Researcher: The target is a DUF3558 domain-containing protein from Micromonosporaceae, with this sequence: MATGLSLSPGNPYGVPRTTGTGDRRGRNEREVRVRGRLCLIGAGVLMLTGCGGEDASPTRVAVPAPPVVELPASTAGGACELLDYPTVEQDLGIRFDVAAASRLKQTYTCVFRTEAAHQPDLTLSVIDISMDAAGFKTDLVPGGGRSVSGLGKAAYQLTAAPADEHGATAEIGWLGTDGRAASLRYTLPTGQGRDAAEELVAGLVALAKKIDTSNL

The starting design is a 65-residue minibinder: MRNEITVSAKQKYFPRVKKLLGDGYDYHVKAHILFVYAASPEIAARAKQDVENALGEDVDVRYLQ

Where does it sit?

Modeller: It lies against target strands carrying Val98, Ala100, Ser102, Leu104, Val111, Arg113 and Asp121, and reaches loop residues Glu115 and His118 and helical Ala76. All structures and binding effects here are computed, with no experimental measurements behind them.

Researcher: What does Lys30Glu do in the binder's second strand?

Modeller: It is predicted to diminish binding. Lys30 rests against target Val111, forms a salt bridge with Asp121 and hydrogen-bonds to Thr187. Glutamate pairs with target Arg185 in a shifted pose, but puts a negative charge beside Asp121, which probably outweighs that gain.

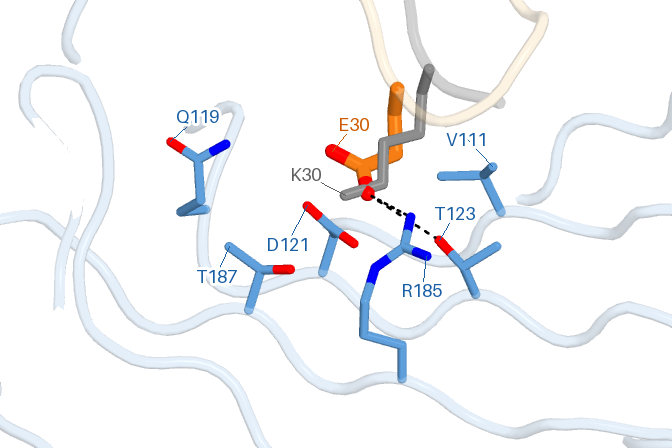
Lys30Glu near target Val111, Asp121, Arg185 and Thr187, with the old side chain gray, the new one orange and target residues blue. Throughout, dashed lines are the polar contacts of just the one model drawn; the description keeps to bonds found in a majority of the models.

Researcher: And His28Gln, on the same strand?

Modeller: That is computed to be unfavorable. Both side chains lie against target His118, but only histidine hydrogen-bonds to it, so the missing bond is the likely cost.

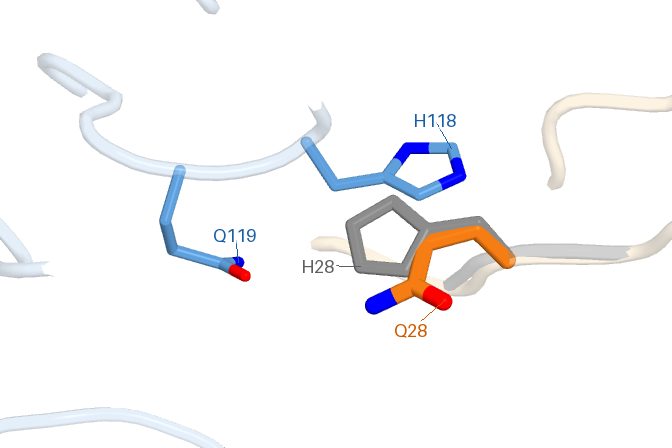
His28Gln beside target His118 and Gln119, with the old binder superimposed on the new pose.

Researcher: What about Lys30Thr?

Modeller: It is predicted to diminish binding sharply, so the start remains the best design so far. Threonine still meets target Val111 but loses Asp121 and Thr187, and the binder docks differently. Both replacements suggest that this position needs lysine's reach and positive charge.

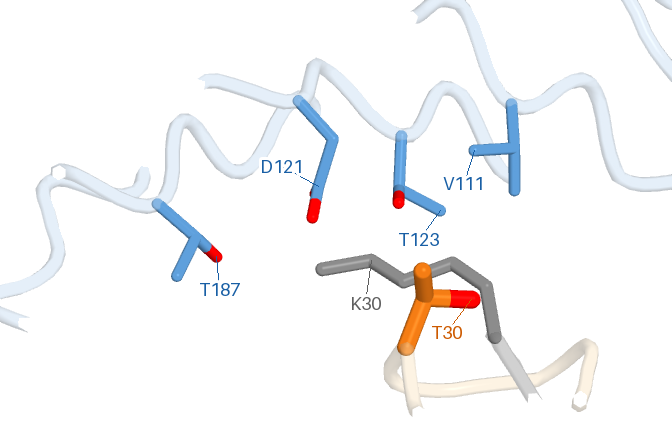
Lys30Thr with target Val111, Asp121, Thr123 and Thr187.

Researcher: How does Lys10Asn fare, in a binder loop?

Modeller: This mutation is predicted to boost binding and is carried forward. Lysine leans on target Leu104, whereas asparagine only grazes it. The pose adjusts, and the backbone of binder His32 gains a hydrogen bond to target Ser102, which may explain the benefit.

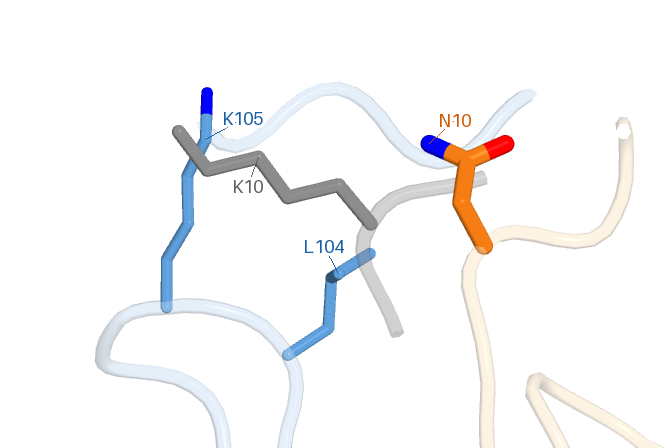
Lys10Asn near target Leu104 and Lys105.

Researcher: From there, what happens with Asn10Met + His28Tyr?

Modeller: The pair is computed to be strongly unfavorable. The variant cannot be placed reliably, so its contacts are unknown. Tyrosine might disrupt histidine's bond to target His118, and methionine makes the loop near target Leu104 greasier, but their effects cannot be separated.

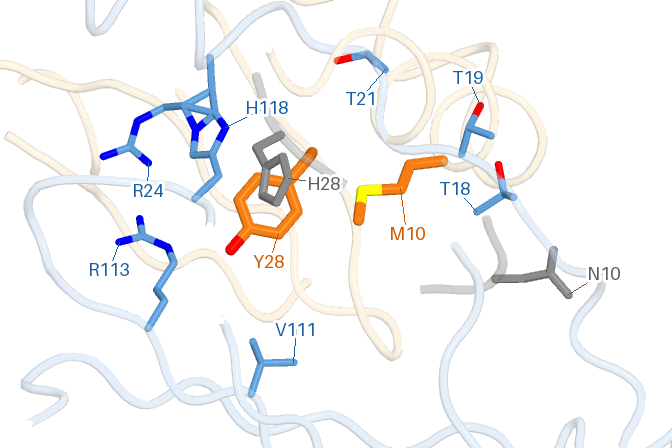
Asn10Met + His28Tyr overlaid on the earlier pose, with target residues including Arg24, Val111, Arg113 and His118.

Researcher: And Glu4Gln, in the binder's first strand?

Modeller: Binding is predicted to diminish greatly. Glu4 forms salt bridges with target Arg24 and Arg113, while glutamine merely brushes Arg113 and Glu115 in a different pose. The two side chains are similar in size, which points to the negative charge as what matters.

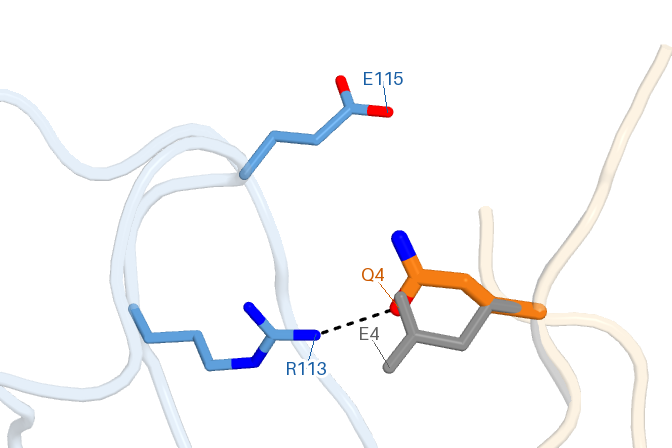
Glu4Gln near target Arg113 and Glu115, with the old binder superimposed on the new pose.

Researcher: What does Tyr37Lys do in the third strand?

Modeller: It is computed to be favorable, and joins Asn10 in the best design so far. Tyrosine's faint contact with target Arg24 gives way to lysine's faint contact with Glu115. As the pose moves, binder Asp26 gains a hydrogen bond to target His118, while binder His32 loses its bond to Ser102. A positive charge may suit the neighborhood of Glu115, though no salt bridge appears.

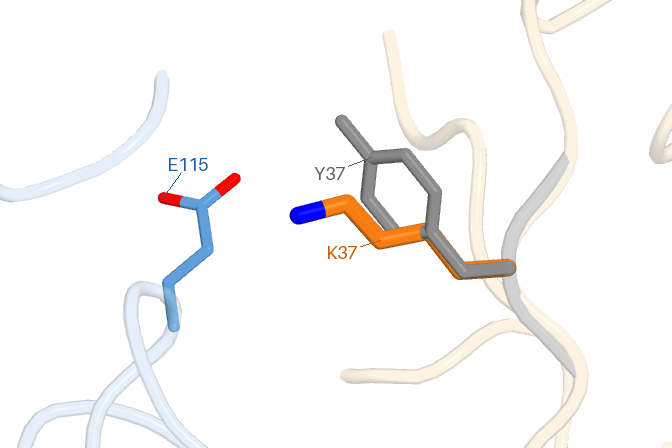
Tyr37Lys near target Glu115, with the old binder superimposed on the new pose.

Researcher: How about His32Gln + Gln65Asn, in a loop and at the binder's end?

Modeller: Together they are predicted to diminish binding. Either residue at position 32 contacts target Leu104. Gln65 lies against target Leu71 and Thr75 and hydrogen-bonds to Thr75 and the Ala76 backbone, whereas the shorter asparagine only skims Leu71. That loss could outweigh a new contact between binder Ile33 and target Ala101, but neither mutation is seen alone.

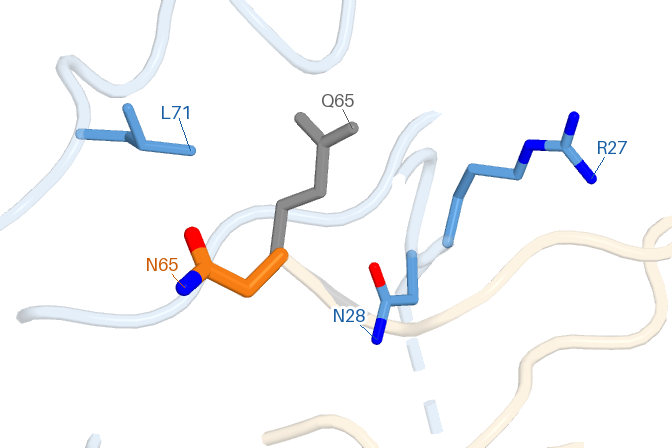
Gln65Asn with target Arg27, Asn28 and Leu71, the old binder superimposed on the new pose.

Researcher: And Val61Arg, in the fourth strand?

Modeller: That is computed to be highly unfavorable. Val61 has no persistent target contact and the variant has no dependable pose, so contacts do not explain it. A long, charged side chain might disturb the binder's own fold.

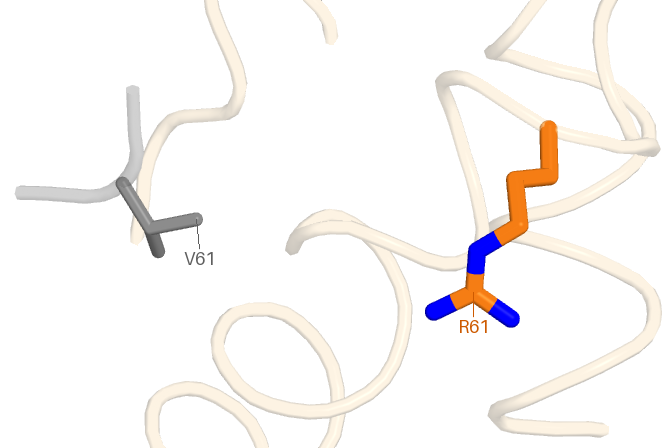
Val61Arg overlaid on the earlier pose, with no target residue close enough to show.

Researcher: What about its neighbor, Asp60Glu?

Modeller: Predicted binding is essentially unchanged, and Asp60 stays. Aspartate only just reaches target Arg24, and glutamate makes no lasting contact, so little seems to be at stake.

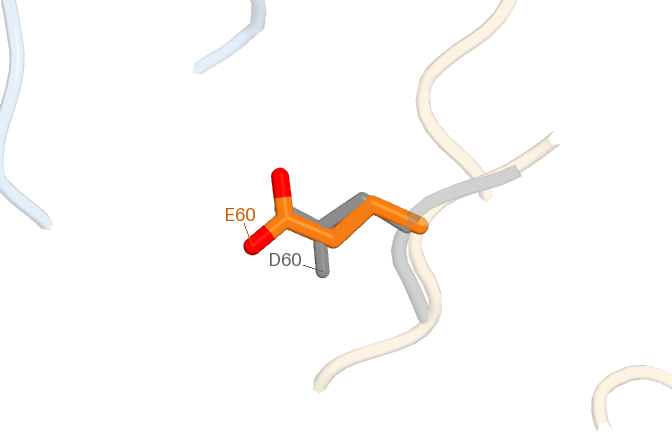
Asp60Glu with the old binder superimposed on the new pose and no target residue in range.

Researcher: What comes of Ile33Val + Arg62Gln, in the third and fourth strands?

Modeller: This variant is predicted to diminish binding markedly. Ile33 fits against target Ala100, Ser102 and Val111, while valine, one carbon smaller, only grazes the last two. Glutamine also loses the hydrogen bond from Arg62 to the target's Ala76 backbone. Either loss could be responsible.

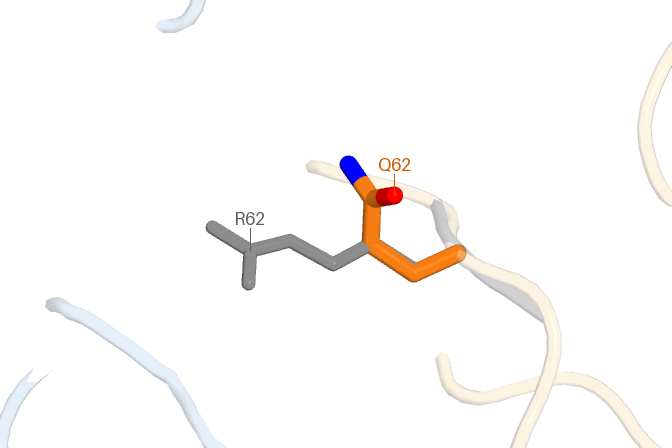
Arg62Gln with the old binder superimposed on the new pose and no target residue near enough to draw.

Researcher: And Asn10Glu + Gln65Arg?

Modeller: The combination is predicted to boost binding, and both mutations are kept. Asn10 has no stable target contact by now, and glutamate lightly touches target Leu104. Arg65 retains target Leu71 but gives up glutamine's hydrogen bonds to Thr75 and Ala76. These contacts do not account for the gain, and neither mutation can be credited alone.

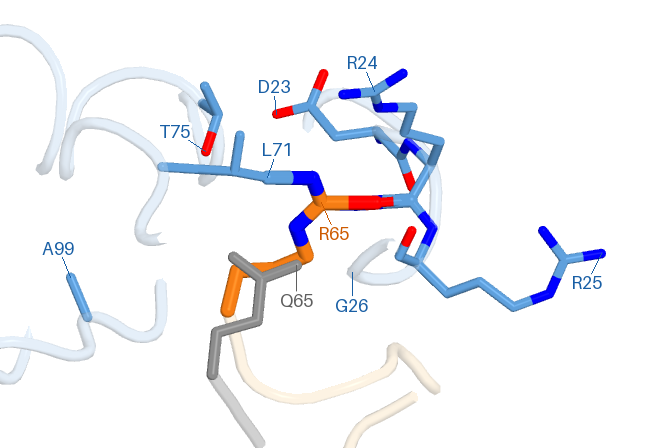
Gln65Arg with target residues including Asp23, Leu71, Thr75 and Ala99.

Researcher: How does His28Leu + Leu64Phe compare?

Modeller: It is computed to be very unfavorable. Leucine, like histidine, sits against target His118. In the binder's tail, Leu64 contacts target Val98, and phenylalanine adds Ala99, Ala100 and Arg113. Yet the pose moves, and binder Ser8 loses its hydrogen bond to the target's Ala101 backbone. The ring may displace the binder, or position 28 may need histidine's polarity.

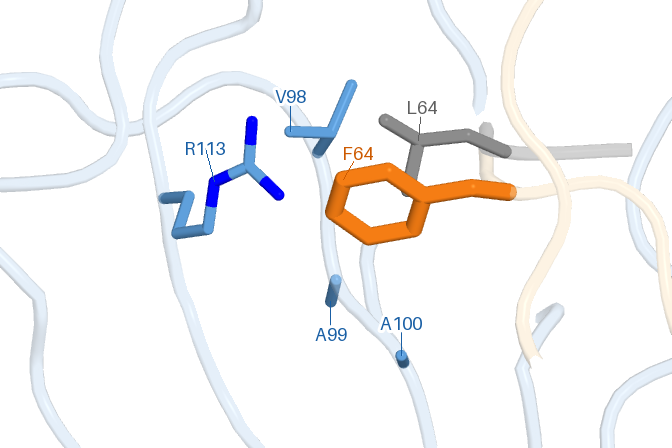
Leu64Phe with target Val98, Ala99, Ala100 and Arg113.

Researcher: What does Glu10Val do?

Modeller: It is predicted to diminish binding severely. Glutamate has only a glancing contact with target Leu104, yet with valine no reliable pose emerges. Perhaps a hydrophobic, beta-branched residue suits this loop's shape or exposure poorly.

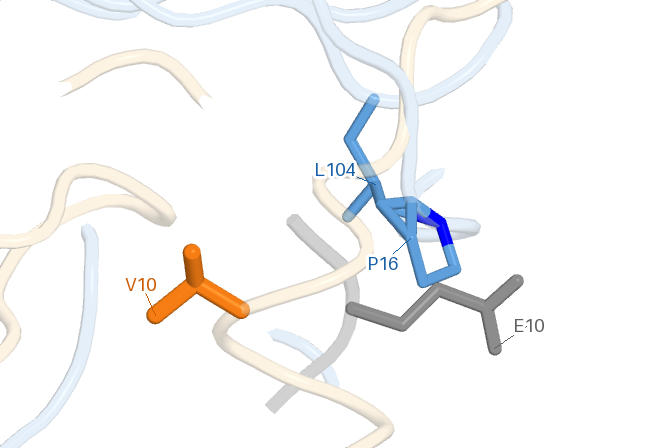
Glu10Val overlaid on the earlier pose, near target Pro16 and Leu104.

Researcher: And Arg62Ala?

Modeller: It is computed to be about neutral, so Arg62 remains. Alanine loses the hydrogen bond to the target's Ala76 backbone, which therefore seems dispensable. That casts suspicion on Ile33Val in the earlier pair, although the replacement at position 62 and the surrounding design differ.

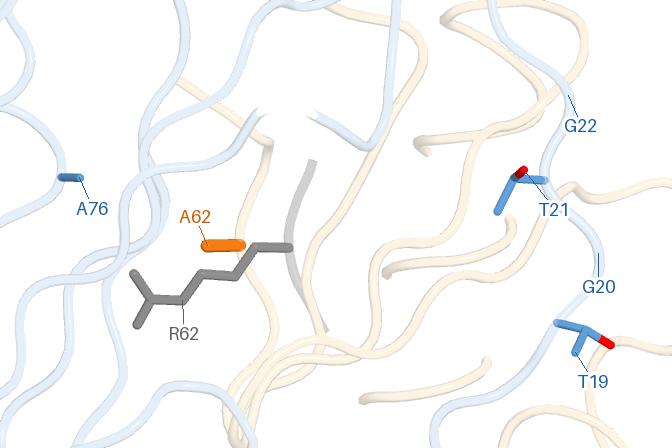
Arg62Ala with target Thr19, Gly20, Thr21, Gly22 and Ala76.

Researcher: Which design is best overall?

Modeller: The one carrying Lys10Glu + Tyr37Lys + Gln65Arg, a combination predicted to boost binding greatly over the start, with a confidently modelled interface. Its sequence is: MRNEITVSAEQKYFPRVKKLLGDGYDYHVKAHILFVKAASPEIAARAKQDVENALGEDVDVRYLR

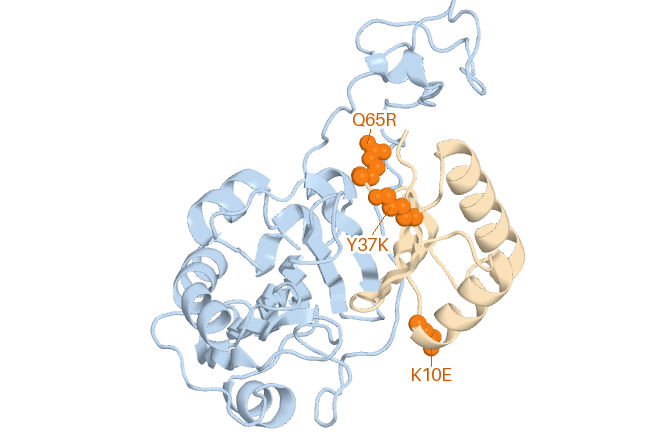
The final complex, with the target pale blue, the binder pale orange and the side chains of Lys10Glu + Tyr37Lys + Gln65Arg as orange spheres.

Researcher: What does this target want from a binder?

Modeller: The predictions favor matched charges around a hydrophobic center. The clearest needs are a long, positive Lys30 for target Asp121, a negative Glu4 for target Arg113, and His28 against target His118. Binder Arg2 also pairs with target Glu115. Nonpolar Ile33, Phe35 and Leu64 on the binder cover target Val98, Ala100 and Val111, while binder Ser8, Asp26 and the His32 backbone supply hydrogen bonds.

At the binder's edges, the predictions favor asparagine or glutamate at position 10 and lysine at 37, with Glu10 and Arg65 supported as a pair. They argue against removing the charges at 4 and 30, placing valine at 10 or arginine at 61 and, less certainly, shrinking Ile33 or enlarging Leu64.